**Supplementary Note: Stepwise redesign of an antibody Fv against a DUF3088 domain-containing protein**

The starting design was an antibody Fv, a heavy and a light variable domain, posed against a DUF3088 domain-containing protein from Vibrionaceae. All structures and binding effects described here were computed, not measured, and would need laboratory confirmation. Residues are numbered sequentially along each chain.

Target sequence: MKPILFVLKMPFQDEGESWICSHCALIEGAIQVNQSWEDHIDIRRIDFPKPRREVVELIGEDKQWLPVLILEDNVTLTDPIEIINYLASTFGGAKVHP

Starting design, heavy then light: VH: DVQLQESGPSLVKPSQTLSLTCSVTGDFDFILVWSWIRKFPGNRLEYMGYVNDHQNAYYNPSLKSRISITRDTSKNQYYLDLNSVTTEDTATYYCANPNGTYWGQGTLVTVSA VL: DIVLTQSPATLSVTPGNSVSLSCRASQSVRRSLHWYQQKSHESPRLLIKYAKYRVSGIPSRFRGRGRGTRFRLSINSVETEDFGMYFCQQSFSLPYTFGGGTKLEIK

Folding the sequences together gives this model.
């Protein structure tokens, strides 16, 4: 099964302001550098307002924090460094420099 | 299902190059990075490095550029070369995917005069 | 390198009793800590990934917990097939490193 990666669609509006999510931006940057990952993962960009229906349907209403990578064995990763580490170790490519 | 099989000599003399092959069979198209791990006498495990499907490799600094890990995609084989071995390189050598789901059975390599 | 320290080095247990194994990391590995079992003359077998997620086919008596620098593996009601070596491994920072192991043996 392909991993499913949920990130916030950016920019998003909140309280009259335009925003980016720093965790999601880091992941989008990693995807841009590692374009071959797109062949191996299902990337879904989700609108900011809750409920985030696609997320809720897969992992429940209480787990709407993004970013999230959904793997086999019900694994959900929400740390952007761990998400990028998983993708690089599984599909090859560059990781975040310490 | 994925199967890994290590092969190569079980005895190597000091100063020579240890060369091992990992043969991969089964449904492995989704696994693009392969690694080598060794287990020393006394149960110490060491992650040696990996190679990906673009011939990019990572090597543990502890091996001081003595190591080379390569891939032959036409044969579904991965290779470990460890140069200038000493008795301290005596270990059981495993190939595995980096996520640890698939391991070969391991091959004991003894370095002795 | 991130050093993983496992304790105790040896656990002697009567089958049916429960045990808990410890793994400490020299710096945070977030949740990128995995547990392996290795029996004599066998390859390592992945039990728990990302601190708490059991691999498919692993009995529910195996439970992992922790994050950051402190992790534990629990085995409720140890069975005779559970005896062997247990290793923790981190995948947060290269080189990946393993703990020194805990030997689970019959009392």
């Amino acid at each position: 099964m392909k991993p499913i990666l949920f990130v916030l669609k950016m920019p998003f509006q909140d309280e009259g302001e335009s925003w980016i999510c720093s965790h999601c931006a880091l992941i989008e940057g990693a995807i841009q550098v590692n374009q071959s990952w797109e062949d191996h993962i299902d990337i879904r960009r989700i609108d900011f307002p809750k409920p985030r229906r696609e997320v809720v349907e897969l992992i429940g209403e209480d787990k709407q924090w993004l970013p999230v990578l959904i793997l086999e064995d019900n694994v959900t990763l929400t740390d952007p460094i761990e998400i990028i580490n998983y993708l690089a170790s599984t599909f090859g490519g560059a990781k975040v420099h310490p | 299902d994925v199967q890994l099989q290590e092969s190569g000599p079980s005895l190597v003399k000091p100063s020579q190059t240890l060369s091992l092959t990992c043969s991969v069979t089964g449904d492995f198209d989704f696994i693009l990075v392969w690694s080598w791990i060794r287990k020393f006498p006394g149960n110490r495990l060491e992650y040696m490095g990996y190679v990906n499907d673009h011939q990019n490799a990572y090597y543990n600094p502890s091996l001081k550029s003595r190591i080379s890990i390569t891939r032959d995609t036409s044969k579904n084989q991965y290779y470990l070369d460890l140069n200038s071995v000493t008795t301290e390189d005596t270990a059981t050598y495993y190939c595995a995917n980096p996520n640890g789901t698939y391991w070969g059975q391991g091959t004991l390599v003894t370095v002795s005069a | 390198d991130i050093v993983l320290t496992q304790s105790p080095a040896t656990l002697s247990v009567t089958p049916g009793n429960s045990v808990s194994l410890s793994c400490r990391a020299s710096q945070s590995v977030r949740r990128s800590l995995h547990w392996y079992q290795q029996k004599s003359h066998e390859s390592p077998r992945l039990l728990i990934k990302y601190a708490k997620y059991r691999v498919s086919g692993i009995p529910s008596r195996f439970r992992g917990r922790g994050r950051g620098t402190r992790f534990r593996l629990s085995i409720n009601s140890v069975e005779t097939e559970d005896f062997g070596m247990y290793f923790c491994q981190q995948s947060f920072s290269l080189p990946y490193t393993f703990g020194g192991g805990t030997k689970l043996e019959i009392k």

In the starting model, the heavy chain covered the C-terminal end of the target's last interface helix. Heavy L32 (CDR-H1) packed against target H40 and F91, heavy V33 packed on S89, and heavy N99 (CDR-H3) hydrogen-bonded to T90. The light chain spanned a strand and the start of the helix. Light R30 (CDR-L1) formed a salt bridge with target D79 and packed on E82, while light R31 and S32 hydrogen-bonded around T76 and E82. Light K49, a framework residue, paired with D73. Light Y50 and Y53 (CDR-L2) lay over L77 and over N74 and V75, with Y53 also hydrogen-bonding to T76. Light F92 (CDR-L3) packed on I81 and E82. Each mutant below was compared with the working design, meaning the best design up to that point.

1. The first mutant was heavy L32R/light V55A/light F92L. Heavy L32 had packed on target H40 and F91, light V55 (CDR-L2) had only grazed D73, and light F92 had packed on I81 and E82 while its backbone hydrogen-bonded to N85. The mutant is expected to be a much weaker binder, so the starting design remained the working design. Heavy R32 kept F91 but not H40, A55 still grazed D73, and L92 made only slight contact with I81 and N85. Losing both the packing and the backbone bond at light 92 may have been costly, though three swaps came together.

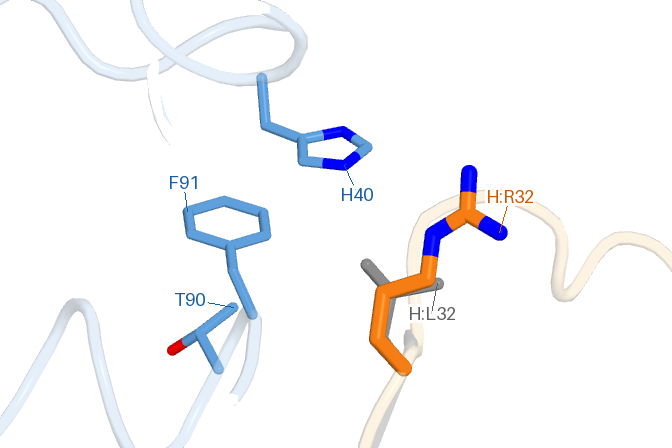
Heavy L32R near target H40, T90 and F91, with the old side chain gray, the new one orange and the target blue. Here and below, any dashes link polar atoms that lie close in one sampled model; the text counts only contacts that most of the models share.

2. Next came heavy N99S/light S32D/light F92W. Heavy N99 had hydrogen-bonded to target T90, light S32 had made both backbone and side-chain hydrogen bonds to E82, and light F92 had the contacts given above. By the model, this mutant was far less likely to bind, and the working design stood. It could not be placed reliably on the target, so no new contacts can be read. One plausible problem is that D32 would set a negative charge against the acidic E82.

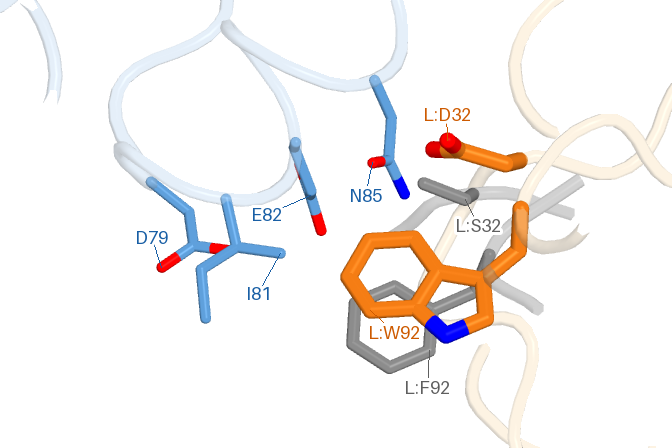
Light F92W and light S32D near target D79, I81, E82 and N85.

3. The third mutant combined heavy F30Y/heavy H54D/light R30K. Heavy F30 (CDR-H1) had brushed target F91, heavy H54 (CDR-H2) had held no lasting contact, and light R30 had bridged to D79 and packed on E82. The combination was predicted to be advantageous and became the working design. Light K30 kept the salt bridge and packed on both D79 and E82, heavy Y30 still only brushed F91, and D54 touched nothing steadily. Heavy V33 also gained packing on F91. Lysine probably served here because it keeps the positive charge that D79 calls for.

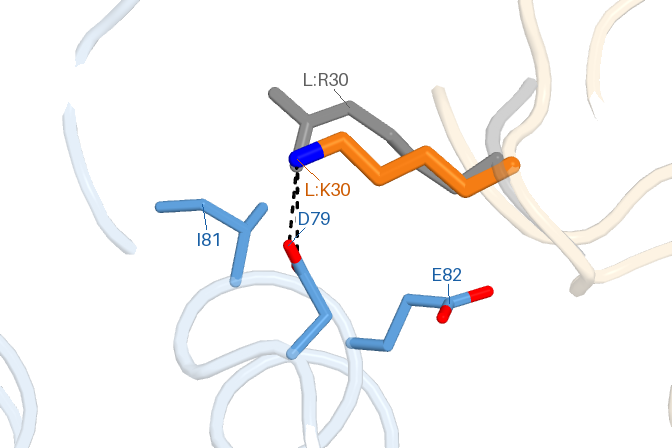
Light R30K near target D79, I81 and E82.

4. The swaps heavy N52K/light S56T/light Y96L followed. Heavy N52 (CDR-H2) had packed on target G92, the backbone of light S56 (CDR-L2) had hydrogen-bonded to D73, and light Y96 (CDR-L3) had lightly touched S89 and K95. The mutant is expected to be a weaker binder and was not carried forward. K52 still packed on G92, and T56 even added a side-chain hydrogen bond to D73, but L96 lost its steady contact. That small loss hardly explains the result, and the cause remains open.

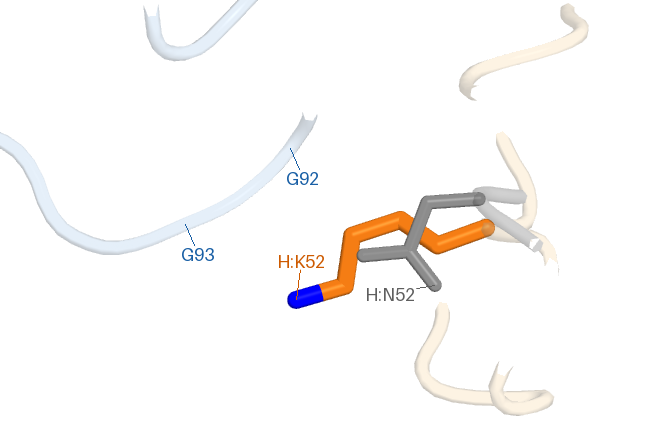
Heavy N52K near target G92 and G93.

5. Heavy L32R/heavy N52D was tried next. Heavy L32 had packed on target H40 and F91, and heavy N52 on G92. This mutant was more likely to bind, by the model, and replaced the working design. R32 packed on H40 and F91, and its backbone paired with that of T90. D52 only skimmed G92 and G93. Heavy N99 gained a hydrogen bond to S89, while V33 lost its packing on F91. Arginine's long side chain could plausibly still cover the aromatic F91, but the two swaps cannot be separated, and L32R had also appeared in the unfavorable first mutant.

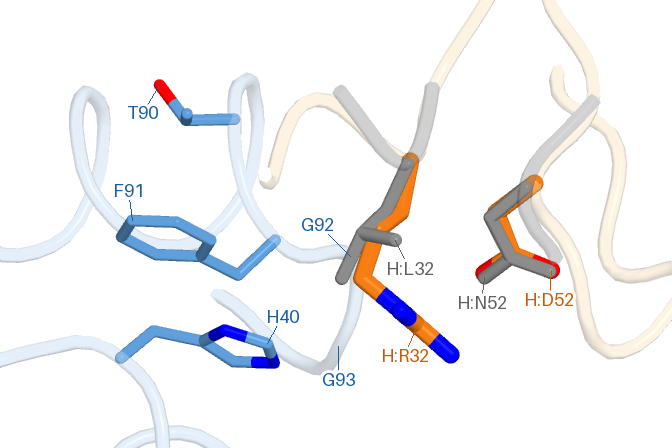
Heavy L32R and heavy N52D near target H40, T90, F91, G92 and G93.

6. Then came heavy I31Y/heavy P98N/light F92L. Heavy I31 (CDR-H1) had skimmed target T90, heavy P98 (CDR-H3) had skimmed S89, and light F92 had packed on I81 and E82 with a backbone hydrogen bond to N85. The model predicted this trio to be advantageous, and it became the working design. Y31 packed on T90, N98 hydrogen-bonded to the backbone of S89, and L92 kept the backbone bond to N85 without the packing. Heavy Y30 now packed on P3 and T90 and hydrogen-bonded to Y86, while hydrogen bonds from heavy N99 to S89 and light Y96 to K95 were lost. The likeliest gain is polar and aromatic contact from the heavy chain, though no single swap was isolated.

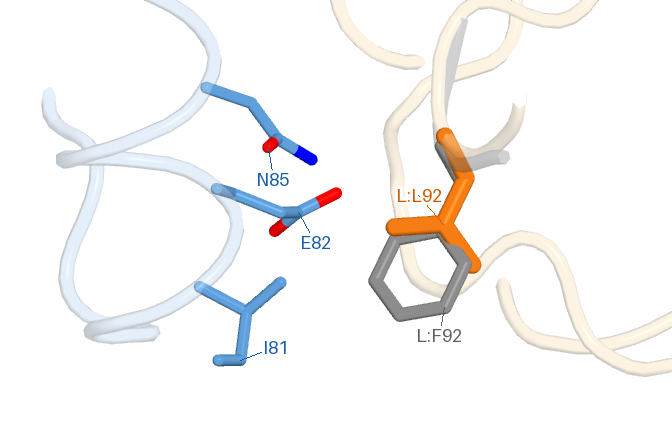
Light F92L near target I81, E82 and N85.

7. Heavy Y31I/heavy R32L/light K30Y returned two heavy positions to their original residues. Heavy Y31 had packed on target T90, R32 had packed on F91 and paired backbone to backbone with T90, and light K30 had bridged to D79 and packed on E82. Strong damage was predicted, and the working design was kept. I31 lost steady contact, L32 packed on H40 and F91, and light Y30 packed on D79 and E82 without a salt bridge. Heavy Y30 lost P3, Y86 and T90. New contacts from heavy V33 to F91, heavy N99 to S89 and light Y50 to Y86 did not compensate. The loss of positive charge opposite D79 may have contributed.

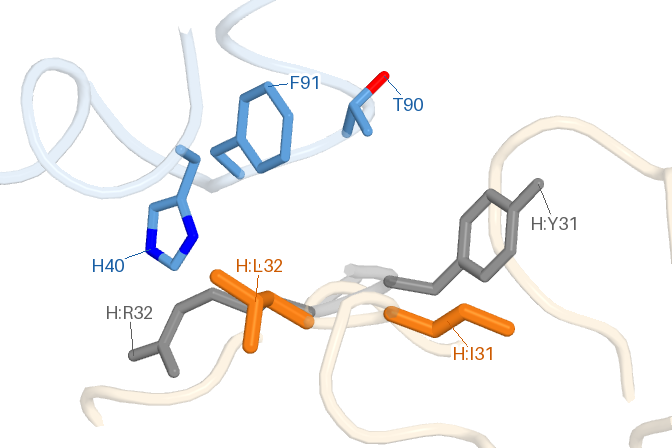
Heavy R32L and heavy Y31I near target H40, T90 and F91.

8. In heavy R32Y/heavy D52K/light R54S, the replaced heavy R32 had packed on target F91 and paired with the backbone of T90. Heavy D52 had skimmed G92 and G93, and light R54 (CDR-L2) had skimmed D73. The mutant is expected to be a much weaker binder, leaving the working design unchanged. Its placement was too uncertain to show what the new residues would touch, so the contacts offer no explanation.

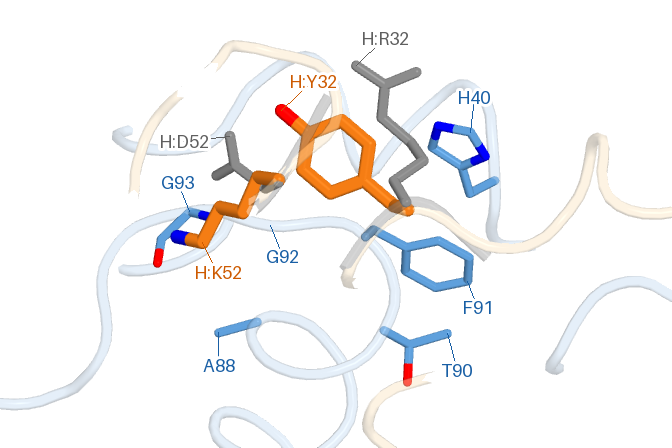
Heavy R32Y and heavy D52K laid onto the earlier design's pose near target H40, A88, T90, F91, G92 and G93.

9. Light Y50V/light Y96H altered two light-chain tyrosines. Y50 had packed on target L77, and Y96 had lightly touched S89. By the model, the pair was far less likely to bind, and it was set aside. V50 still packed on L77 and H96 still touched S89, yet neighboring light K49 lost its salt bridge with D73 and its packing on D73 and V75. Losing that charge pairing is a reasonable explanation, although which swap disturbed K49 is unknown.

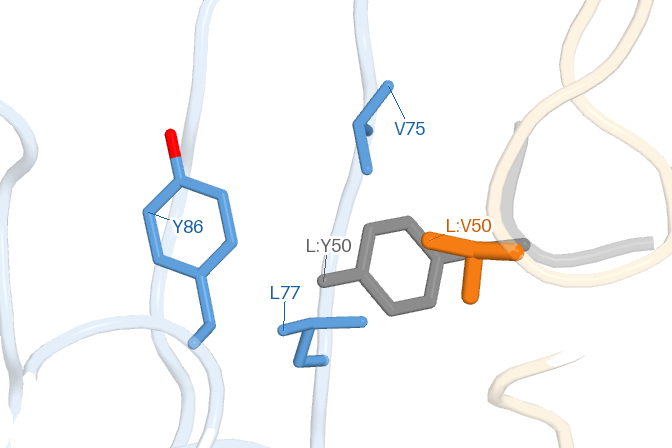
Light Y50V near target V75, L77 and Y86.

10. The mutant heavy D53G/light K30Y/light V55A changed one residue without steady target contact, heavy D53 (CDR-H2). Of the others, light K30 had bridged to target D79 and packed on E82, and light V55 had grazed D73. The change was predicted to be highly damaging, and the working design persisted. G53 remained without contact, A55 still grazed D73, and Y30 packed on D79 and E82 but could not form the salt bridge. Heavy N99 gained packing on T90. The missing positive charge at light 30 is the clearest candidate for the loss.

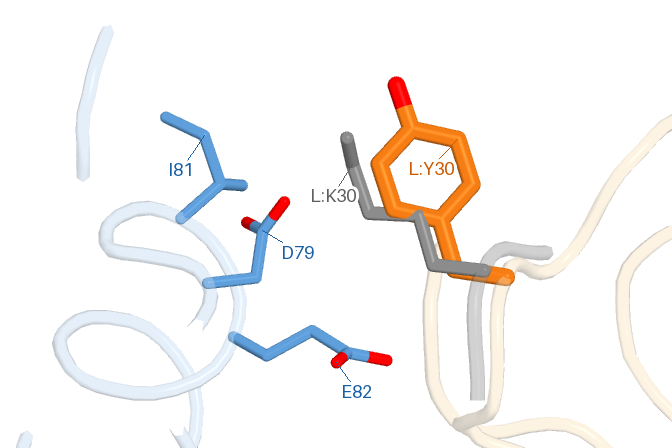
Light K30Y near target D79, I81 and E82.

11. Heavy Y31G/heavy N99T/light Y53F was tested next. Heavy Y31 had packed on target T90, and heavy N99 had hydrogen-bonded to T90. Light Y53 had packed on N74 and V75 and hydrogen-bonded to both the side chain and backbone of T76. A much weaker binder is expected, so nothing was carried forward. The whole pose shifted: G31 skimmed W65, T99 skimmed T78, and F53 packed on V75 alone. Phenylalanine lacks the hydroxyl that tyrosine could offer T76, which may be part of the reason.

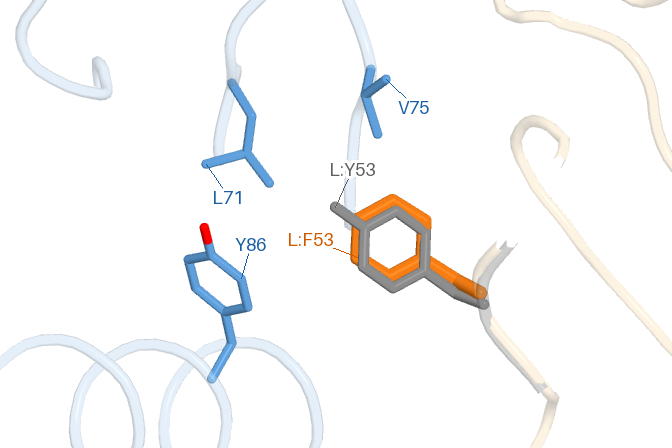
Light Y53F near target L71, V75 and Y86, with the old binder laid onto the new pose.

12. Heavy Y30F/heavy V33I/light V55L involved three modest changes in side-chain shape or polarity. Heavy Y30 had packed on target P3, T90 and F91 and hydrogen-bonded to Y86, heavy V33 had packed on S89 and T90, and light V55 had grazed D73. The model nevertheless judged the mutant far less likely to bind, and the working design held. No trustworthy placement emerged. Removing the Y30 hydroxyl, and with it the bond to Y86, is one possible cause.

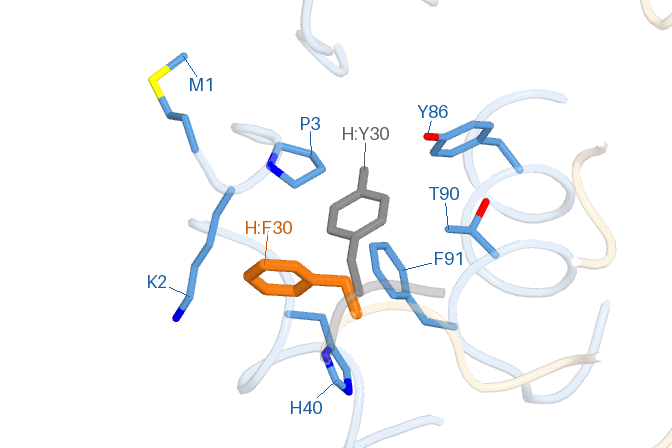
Heavy Y30F near target M1, K2, P3, H40, Y86, T90 and F91.

13. With heavy Y30V/light R31Y/light Y53L, heavy Y30 and light Y53 again changed; their contacts were as described above. Light R31 (CDR-L1) had hydrogen-bonded to target E82 through its backbone. Severe damage was predicted, and the working design was retained. The model gave no dependable arrangement for the new residues. Valine and leucine cannot replace the side-chain hydrogen bonds of the two tyrosines, which probably mattered.

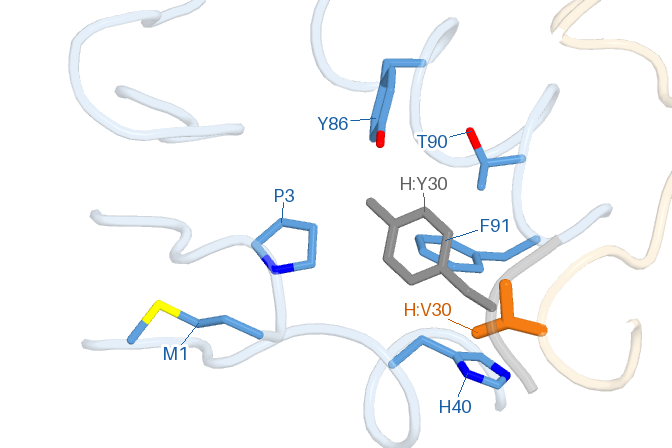
Heavy Y30V near target M1, P3, H40, Y86, T90 and F91.

14. Heavy R32I/light R54N/light L92T followed. Heavy R32 had packed on target F91 and paired with T90 through its backbone, light R54 had skimmed D73, and the backbone of light L92 had hydrogen-bonded to N85. This is expected to be a much weaker binder and did not displace the working design. I32 packed on H40 and F91 but lost the T90 pairing, N54 still skimmed D73, and T92 kept its bond to N85. Heavy V33 gained F91 and light Y50 gained Y86, while heavy Y31 lost T90. Greasy contact at heavy 32 was apparently not enough by itself.

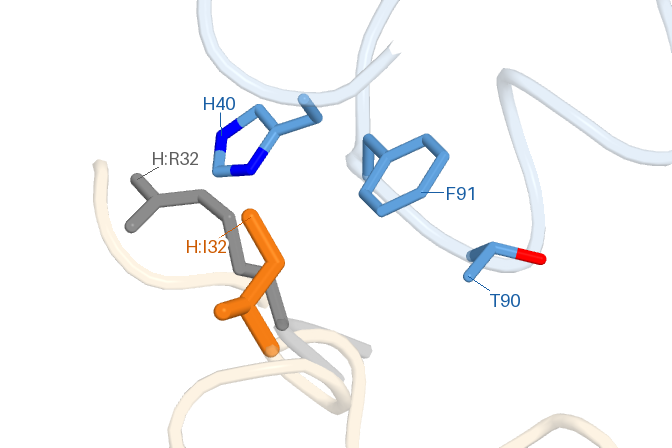
Heavy R32I near target H40, T90 and F91.

15. In heavy Y30H/heavy N98G/light Y50R, heavy Y30 had its contacts with target P3, Y86, T90 and F91. Heavy N98 had hydrogen-bonded to the backbone of S89, and light Y50 had packed on L77. The mutant was much less likely to bind, by the model, and the working design stayed. Its pose was not reliable enough to interpret. Glycine has no side chain with which to replace N98's hydrogen bond, a probable but unisolated cost.

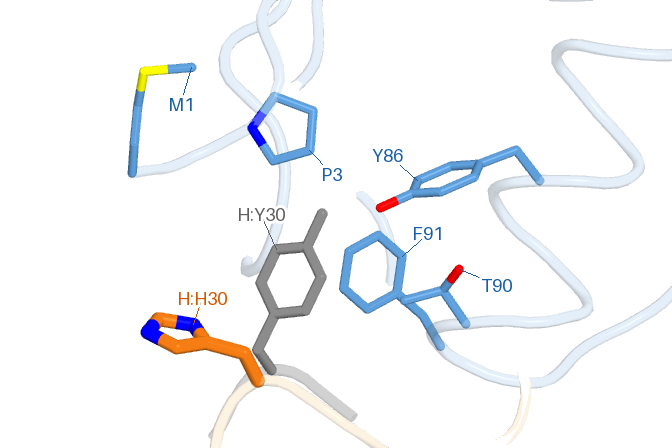
Heavy Y30H laid onto the earlier design's pose near target M1, P3, Y86, T90 and F91.

16. Heavy Y31G/light S32N/light Y53E replaced three contacting residues. Heavy Y31 had packed on target T90, light S32 had made its two kinds of hydrogen bond to E82, and light Y53 had covered N74 and V75 and bonded to T76. The prediction was strongly damaging, and the working design went forward unchanged. Again, the new residues could not be located with assurance. A negative charge at light 53, close to acidic D73, may have been unwelcome.

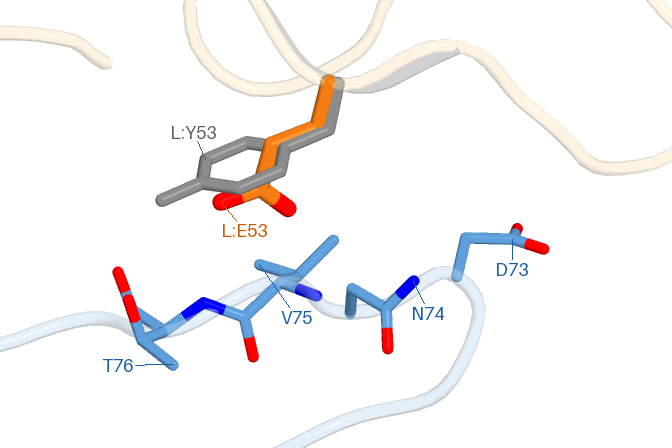
Light Y53E laid onto the earlier design's pose near target D73, N74, V75 and T76.

17. Light K30N/light K49P/light L92E changed only the light chain. K30 had bridged to target D79 and packed on E82, K49 had bridged to D73 and packed on V75, and the backbone of L92 had bonded to N85. A much weaker binder is expected, and the working design was kept. N30 merely brushed E82, P49 lost steady contact, and E92 brushed N85 and K95. Light S32 also lost its hydrogen bonds to E82, despite new contacts from heavy N99 to S89 and T90. Removing two positive charges that faced acidic residues is the likely main fault.

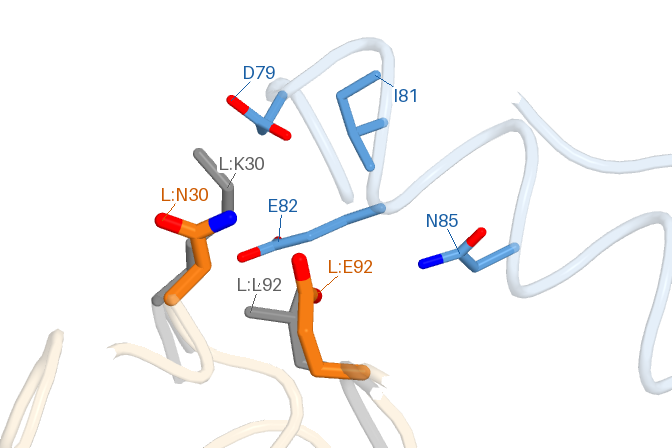
Light K30N and light L92E near target D79, I81, E82 and N85.

18. Heavy R32F/light Y53Q paired an aromatic swap with a polar one. Heavy R32 had packed on target F91 and paired with the backbone of T90, and light Y53 had packed on N74 and V75 and bonded to T76. The mutant was predicted to be highly damaging, so the working design remained in place. The pose moved, F32 found no steady contact, and Q53 only skimmed V75, L77 and E82. Glutamine is polar but lacks tyrosine's aromatic ring, which may explain its poorer hold.

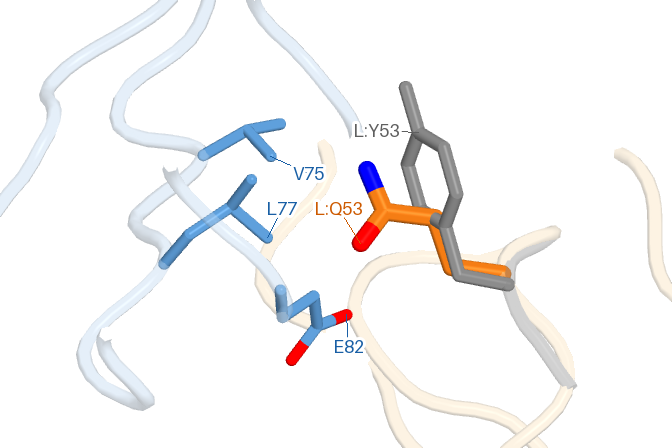
Light Y53Q near target V75, L77 and E82, with the old binder laid onto the new pose.

The overall best was therefore the mutant from paragraph 6, which carried all the swaps accepted up to that point: heavy F30Y/I31Y/L32R/N52D/H54D/P98N and light R30K/F92L. It is expected to be a far stronger binder than the starting design, and its modelled interface was confident.

Final design, heavy then light: VH: DVQLQESGPSLVKPSQTLSLTCSVTGDFDYYRVWSWIRKFPGNRLEYMGYVDDDQNAYYNPSLKSRISITRDTSKNQYYLDLNSVTTEDTATYYCANNNGTYWGQGTLVTVSA VL: DIVLTQSPATLSVTPGNSVSLSCRASQSVKRSLHWYQQKSHESPRLLIKYAKYRVSGIPSRFRGRGRGTRFRLSINSVETEDFGMYFCQQSLSLPYTFGGGTKLEIK

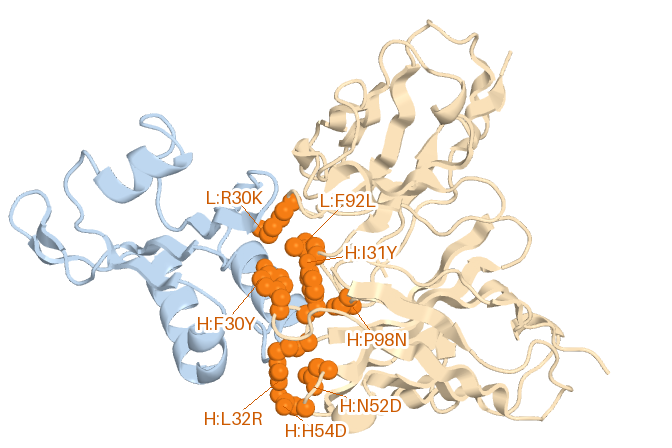
The whole final complex, with the target pale blue, the binder pale orange, and the side chains that differ from the start shown as orange spheres.

What the predictions favor is a binder that meets two different surfaces. On the light-chain side, the target offers acidic D73 and D79, and positive side chains suit them: lysine at light 49, and lysine or arginine at light 30. Tyrosine or asparagine at light 30 appeared only in much weaker mutants. Tyrosine at light 53 combines an aromatic surface with hydrogen bonding to T76, and phenylalanine, leucine, glutamine and glutamate all appeared in losing combinations. Tyrosine at light 50 and serine at light 32 are also best kept. Light 92 accepted leucine in the final context, where its backbone bond to N85 survived.

On the heavy-chain side, the helix end around S89, T90 and F91 favored tyrosines at 30 and 31, arginine at 32, and asparagines at 98 and 99. Arginine at 32 depended on its surroundings, since it appeared in both a losing and a winning mutant. Lysine at heavy 52 is best avoided, as both mutants carrying it fared worse. Because every mutant changed at least two residues, these are preferences for whole combinations, not proven effects of single side chains.